Interviewer: What surface of the target does this nanobody cover?

Designer: A patch of strands, loops and helix on a 1,4-alpha-glucan branching enzyme from Bacteroidota, possibly just one domain of it. The complexes are computer models, so every structure and binding outcome is predicted rather than measured.

Interviewer: The target sequence is: METSKQTSNHQQIKQWAEERNGVPTRIKGTGNSTSDGVLRIHFPEHSNADDFEEISWDDFFETFDDKNLNFLYQDEKEDGETSTFHKFVNKD

The starting nanobody is: QVQLVESGGGLVQAGGSLRLSCAASGFTHEILAMHWYRQAPGKEREWVAAIIVEIGYTHYADSVKGRFTISRDNAKNTVYLQMNSLKPEDTAVYYCNVIELLTPNEIARYWGQGTQVTVSA

Folding the sequences together gives this model.
Amino acid sequence: METSKQTSNHQQIKQWAEERNGVPTRIKGTGNSTSDGVLRIHFPEHSNADDFEEISWDDFFETFDDKNLNFLYQDEKEDGETSTFHKFVNKD
Amino acid sequence: QVQLVESGGGLVQAGGSLRLSCAASGFTHEILAMHWYRQAPGKEREWVAAIIVEIGYTHYADSVKGRFTISRDNAKNTVYLQMNSLKPEDTAVYYCNVIELLTPNEIARYWGQGTQVTVSA
């Protein structure tokens, strides 16, 4: 059973991502404006970046707040290795 | 085998309505987003509407806002486009597009073959 956490705290999300060398991105072609794309944190270990547009943390969190999101994430996989699993869910 | 099958196109008078469907099957991973695009003869393909699946967020191109509604049947992996108050300039082939999340870092994009919508004056 995996242990998942949720947060809307910008600093926590940024810290989680940067500890894993993740960068804030938007999936290309998921809208026609800078604020309407699907957010992802992209990790360079698996870096085919062709589908991901790197954006600033400011732009990332503007979209995150505008869409009223929470960040669902894991610190570790079941085997104890660092996890990159994350999702964006509705803030209830 | 991932498949996207659009249906519901046809000929309709201006002011009329059509409902397009895109039946998605064969996905083994999370679907992040589903979209409708359209392409009129001699024009570039343009985005029409999107739904971000997990959060249910929908958004629309300005040219269709207030007239078109994208929706999804959670049980069937089917996305719809309800098109009301149709105009001749809405005439196009309409394409379904799906984005699947394969790993935390990888996506796949899938396109349907399209369905023709023709709006007569």
């Amino acid at each position: 059973m995996e242990t998942s956490k949720q947060t809307s705290n910008h600093q926590q999300i940024k810290q989680w991502a940067e500890e894993r060398n993740g960068v804030p991105t938007r999936i290309k072609g998921t809208g026609n404006s800078t604020s309407d794309g699907v957010l992802r944190i992209h990790f360079p270990e698996h870096s085919n970046a062709d589908d991901f547009e790197e954006i600033s943390w400011d732009d990332f969190f503007e979209t995150f707040d505008d869409k009223n999101l929470n960040f669902l994430y894991q610190d570790e996989k079941e085997d104890g290795e660092t996890s990159t699993f994350h999702k964006f869910v509705n803030k209830d | 085998q991932v498949q996207l099958v659009e249906s519901g196109g046809g000929l309709v008078q201006a002011g009329g309505s059509l409902r397009l469907s895109c039946a998605a099957s064969g996905f083994t991973h999370e679907i992040l987003a589903m979209h409708w695009y359209r392409q009129a003869p001699g024009k570039e393909r343009e985005w029409v509407a999107a739904i971000i699946v997990e959060i249910g967020y929908t958004h629309y191109a300005d040219s269709v806002k207030g007239r078109f509604t994208i929706s999804r049947d959670n049980a069937k992996n089917t996305v719809y486009l309800q098109m009301n108050s149709l105009k001749p300039e809405d005439t196009a082939v309409y394409y379904c597009n799906v984005i699947e999340l394969l790993t935390p870092n990888e996506i796949a994009r899938y396109w349907g073959q399209g369905t023709q919508v023709t709006v007569s004056a």

Numbering runs sequentially along each chain, with no antibody scheme. Each mutant is built on the reference, the best design so far, and compared with it. What does A33V do in CDR1?

Designer: Predicted affinity is higher. The binder's Ala33 only grazes target Val38, whereas valine packs against it. The extra hydrophobic contact probably outweighs binder His35 losing target Thr30. This mutant becomes the reference.

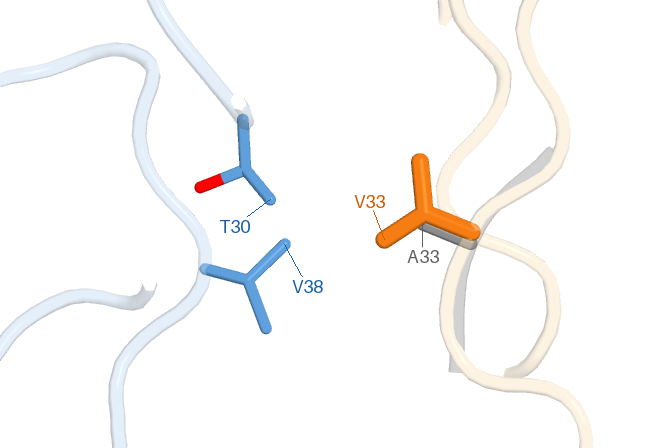
A33V beside target Thr30 and Val38, with the old side chain gray, the new one orange and target residues blue. In every panel, a dashed line is a polar contact in that particular model; the discussion ignores those that don't recur across predictions.

Interviewer: And E30I, in the same loop?

Designer: It is predicted to weaken binding. The binder's Glu30 forms a salt bridge with target Lys87, while isoleucine finds no lasting partner. The charge may not be the whole story, since binder Glu54 also loses target Val89, and binder Tyr57 its hydrogen bond to target Asp36.

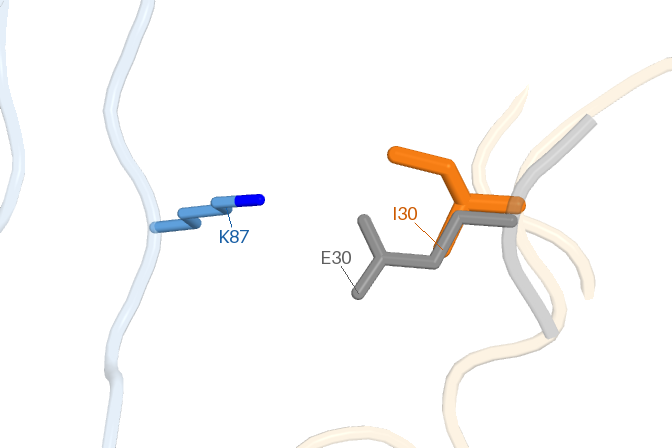
E30I near target Lys87.

Interviewer: What about E54D+I107V, in CDR2 and CDR3?

Designer: That is a poorer predicted binder. Aspartate keeps the salt bridge to target Lys87 but gives up glutamate's packing on Lys87 and Val89. Valine keeps isoleucine's contact with target Asp51 but loses Ile27. Both side chains are shorter, and this mutant cannot separate their effects.

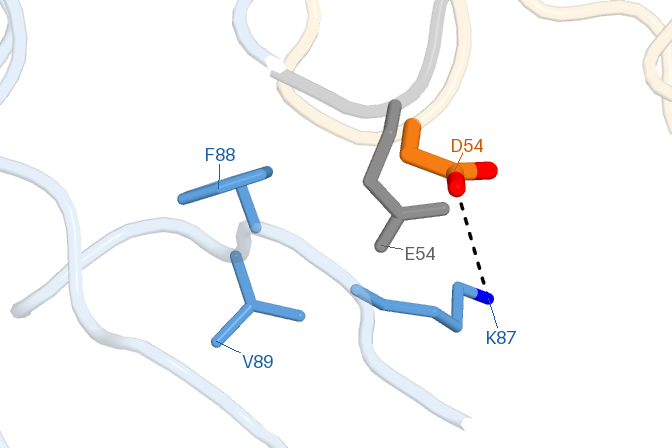
E54D with target Lys87, Phe88 and Val89.

Interviewer: How does P104L fare in CDR3?

Designer: The modelled interface deteriorates. The binder's Pro104 packs on target Thr84 and makes a backbone hydrogen bond to Arg40; leucine merely brushes target His46. Neighbouring binder Asn105 gains a hydrogen bond to target Arg40 but loses those to His42, Phe43 and the one from its backbone to Ser47. Proline's rigidity probably holds this loop in position.

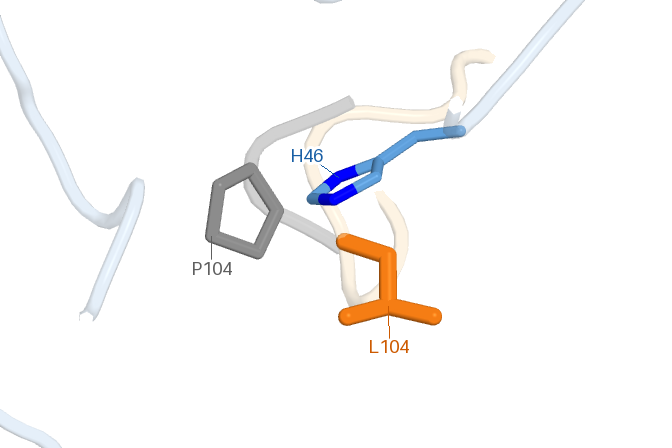
P104L near target His46, with the old binder laid onto the new pose.

Interviewer: Back in CDR1, what comes of V33Y?

Designer: Predicted affinity is about the same. Tyrosine retains valine's packing on target Val38, adds Thr30 and hydrogen-bonds to the Gly31 backbone, while binder Glu54 loses target Val89. There seems to be room for a ring, but no net benefit, so valine stays.

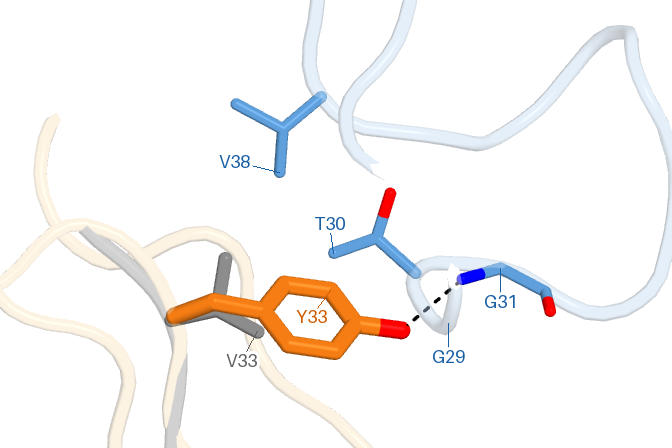
V33Y with target Gly29, Thr30, Gly31 and Val38.

Interviewer: And Y57R+N105G, in CDR2 and CDR3?

Designer: Predicted affinity is far lower. In the reference, binder Tyr57 hydrogen-bonds to target Asp36 and packs on Lys67, while binder Asn105 hydrogen-bonds to target His42, Ser47 and the Phe43 backbone. The mutant cannot be placed reliably on the target, so its contacts are unknown and neither mutation can be singled out.

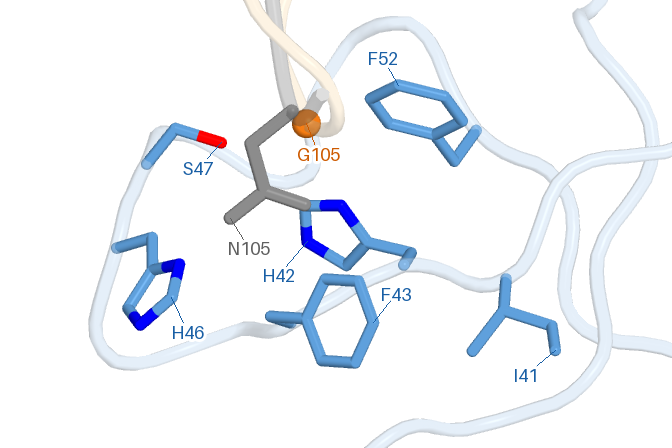
N105G with target Ile41, His42, Phe43, His46, Ser47 and Phe52.

Interviewer: What happens with N105F?

Designer: It makes a poorer predicted binder. Phenylalanine packs on target Phe43 and His46, and the backbone bond to Ser47 survives. But the ring cannot replace asparagine's side-chain hydrogen bonds, and packing apparently does not compensate.

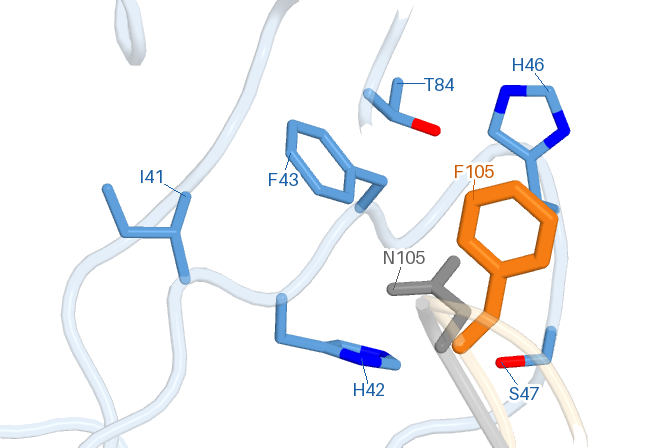
N105F with target Ile41, His42, Phe43, His46, Ser47 and Thr84.

Interviewer: How about I55T+N105S?

Designer: The modelled interface deteriorates sharply. In CDR2, threonine keeps isoleucine's contacts with target Val89 and Asn90 but loses Leu69. Serine packs only on target His46 and makes none of asparagine's hydrogen bonds, perhaps for lack of reach. Either loss, or both, could be responsible.

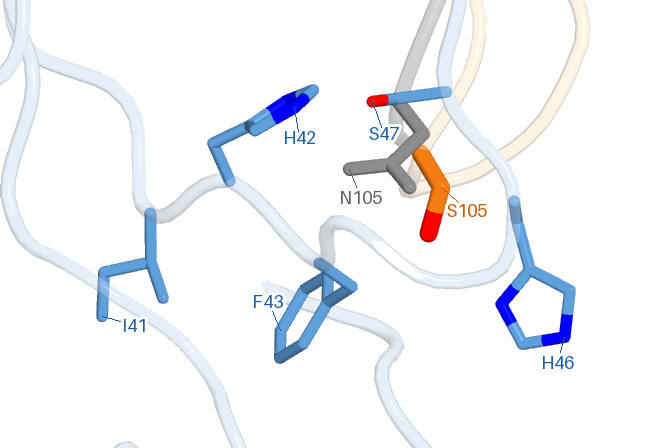
N105S with target Ile41, His42, Phe43, His46 and Ser47.

Interviewer: And N105L?

Designer: It is predicted to weaken binding greatly. Like phenylalanine, leucine packs on target Phe43 and His46 and keeps the backbone bond to Ser47, with no polar group to offer. Binder Glu54 also loses packing on target Lys87 and Val89, and binder Pro104 on target Thr84, which may explain the steeper fall.

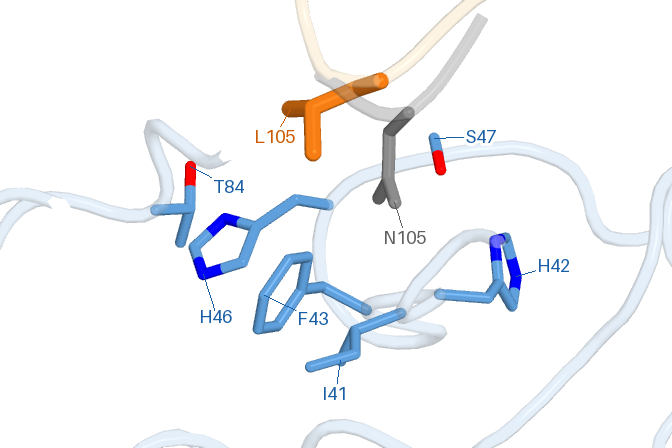
N105L with target Ile41, His42, Phe43, His46, Ser47 and Thr84.

Interviewer: What does L101I do, also in CDR3?

Designer: Predicted affinity is lower. Both isomers pack on target Arg40, and binder Pro104 even gains contact with target Phe43, so the contacts do not explain the result.

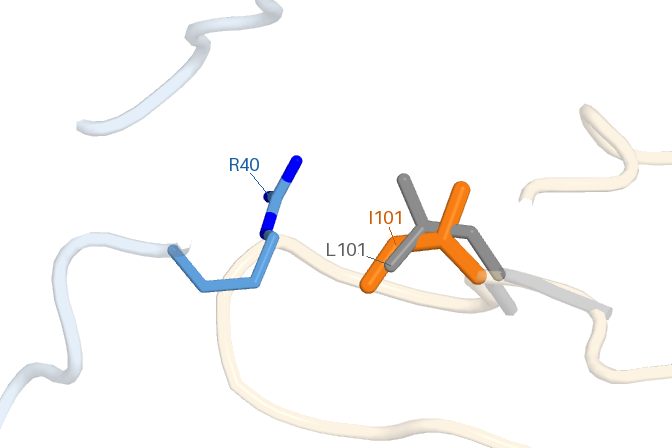
L101I beside target Arg40.

Interviewer: And the opposite swap nearby, I99L?

Designer: The mutant is a poorer predicted binder. Either side chain sits only loosely against target Ile27 and Thr30. Branching may matter for the loop's shape, but the contacts show no cause.

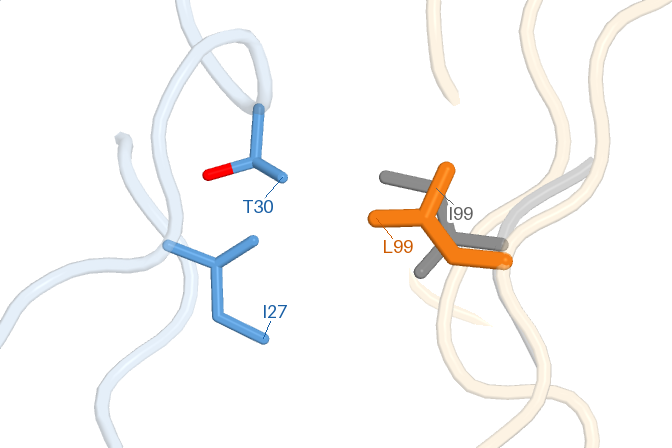
I99L near target Ile27 and Thr30.

Interviewer: What about I55S in CDR2?

Designer: Predicted affinity drops steeply. The binder's Ile55 packs on target Leu69, Val89 and Asn90, whereas serine retains only the backbone hydrogen bond to Asn90. Binder Glu54 and Tyr57 lose contacts too. This largely hydrophobic patch seems to need a substantial nonpolar side chain.

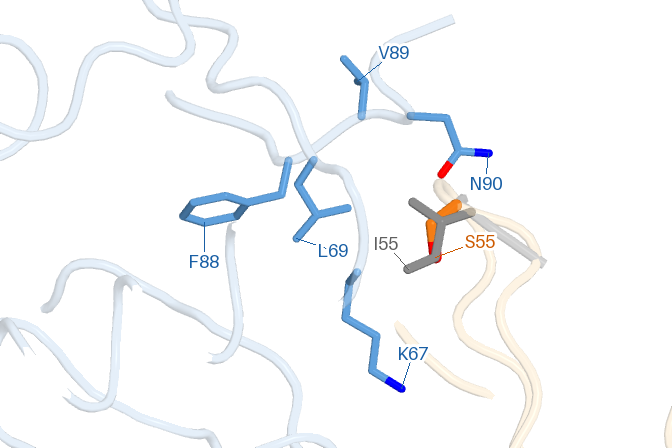
I55S with target Lys67, Leu69, Phe88, Val89 and Asn90.

Interviewer: How does E30G+H35F fare in CDR1?

Designer: The modelled interface improves, and both mutations enter the reference. Glycine gives up the salt bridge to target Lys87. Where histidine skims target Gly29 and Thr30, phenylalanine packs on Ser33 and Thr34. Binder Trp47, Ile52 and Tyr57 gain packing along that same target loop, though binder Glu54 loses its packing and Tyr57 its hydrogen bond. A closer fit to the loop is plausible, but neither mutation can take the credit alone.

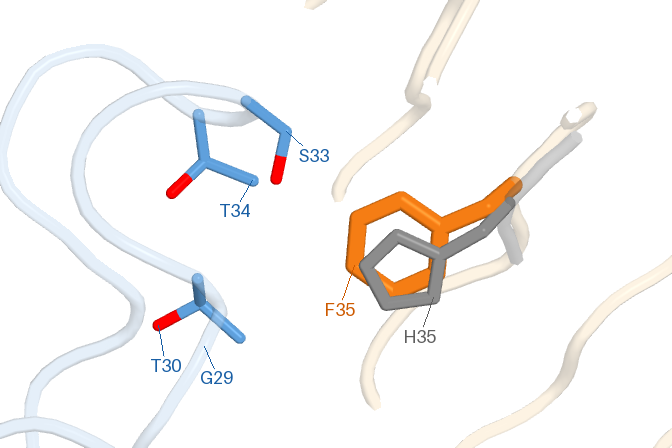
H35F with target Gly29, Thr30, Ser33 and Thr34.

Interviewer: On that background, what does N105H do?

Designer: It is predicted to strengthen binding, and is carried forward. Asparagine's hydrogen bonds to target His42 and Phe43 give way to one with Thr84 and a backbone bond to Ser47, and histidine packs on Phe43 and His46. It seems to combine ring packing with the side-chain hydrogen bonding that phenylalanine and leucine lack.

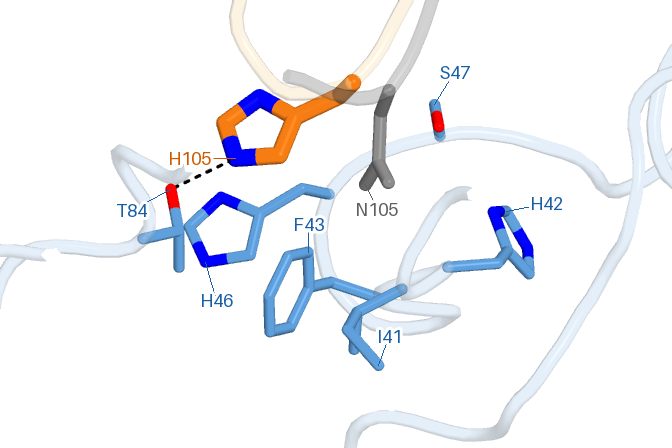
N105H with target Ile41, His42, Phe43, His46, Ser47 and Thr84.

Interviewer: And F35L?

Designer: Predicted affinity is lower. Leucine packs on target Thr30 instead of Ser33 and Thr34. Binder Trp47 shifts from target Ser33 to Gly31 and Asn32, and binder Ile52 loses target Thr34. The phenyl ring therefore appears to support the reference's fit against this loop.

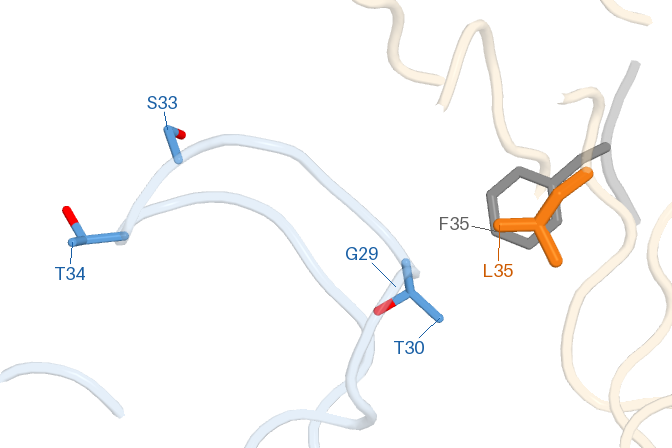
F35L with target Gly29, Thr30, Ser33 and Thr34.

Interviewer: What about E54D by itself?

Designer: Predicted binding is essentially unchanged, and the reference keeps glutamate. Aspartate loses the packing on target Lys87 and Val89 but preserves the salt bridge, so charge may matter more than length. That casts suspicion on I107V in the earlier pair, although the background differs.

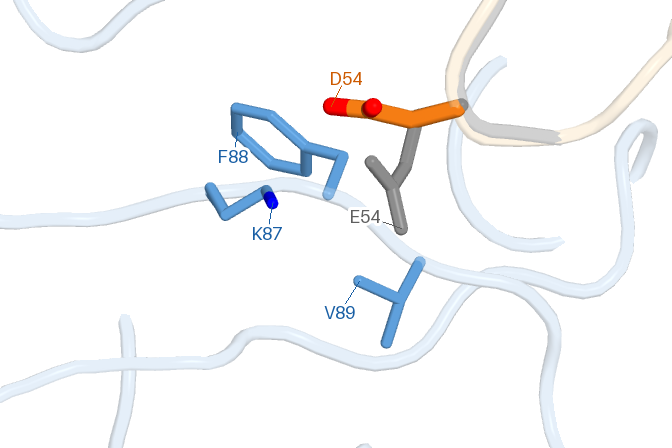
E54D with target Lys87, Phe88 and Val89.

Interviewer: What comes of Y57H?

Designer: It is a much poorer predicted binder. Tyrosine packs on target Thr34 and Lys67; histidine keeps Lys67 and hydrogen-bonds to Asn90 but loses Thr34. Binder Phe35 also slips off target Ser33, suggesting that the larger ring helps seat the target loop.

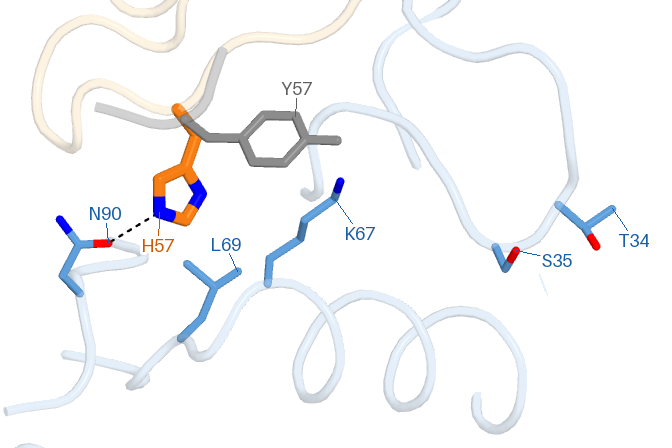
Y57H with target Thr34, Ser35, Lys67, Leu69 and Asn90.

Interviewer: And H59L, also in CDR2?

Designer: The modelled interface deteriorates badly. The binder's His59 hydrogen-bonds to the backbone of target Asn32 and packs on Ser33, Thr34 and Ser35. Leucine cannot make that bond and has only glancing contacts, while binder Phe35 and Trp47 lose their hold on target Ser33. Histidine probably anchors this polar loop.

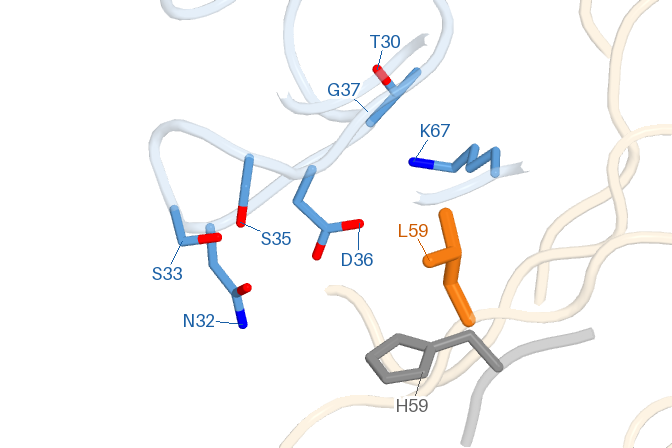
H59L with target Thr30, Asn32, Ser33, Ser35, Asp36, Gly37 and Lys67.

Interviewer: Which design comes out best overall?

Designer: The one carrying E30G+A33V+H35F+N105H. It is a far better predicted binder than the start, with a confidently modelled interface.

Its sequence is: QVQLVESGGGLVQAGGSLRLSCAASGFTHGILVMFWYRQAPGKEREWVAAIIVEIGYTHYADSVKGRFTISRDNAKNTVYLQMNSLKPEDTAVYYCNVIELLTPHEIARYWGQGTQVTVSA

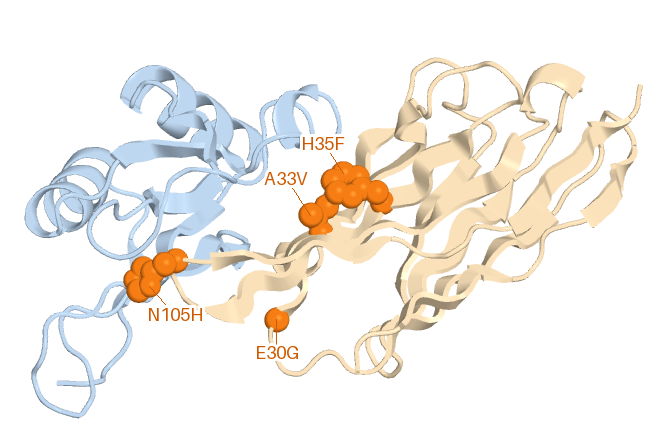
The final complex, with the target pale blue, the binder pale orange and side chains that differ from the start as orange spheres.

Interviewer: So what does this target want from a binder?

Designer: Against the target stretch from Asn32 to Ser35, the predictions favor binder rings: Phe35, Tyr57 and a hydrogen-bonding His59. They favor hydrophobic packing from binder Val33 on target Val38, and from binder Ile55 on target Leu69 and Val89. Either acidic residue at binder position 54 can pair with target Lys87, while Glu30 is dispensable in the E30G+H35F combination.

In CDR3, they favor keeping Ile99, Leu101, the rigid Pro104 and probably Ile107, with a side chain at 105 that both packs and hydrogen-bonds, histidine being the best tried. They argue against purely nonpolar residues at binder positions 59 and 105, a small polar one at 55, and trading the rings at 35 and 57 for smaller side chains.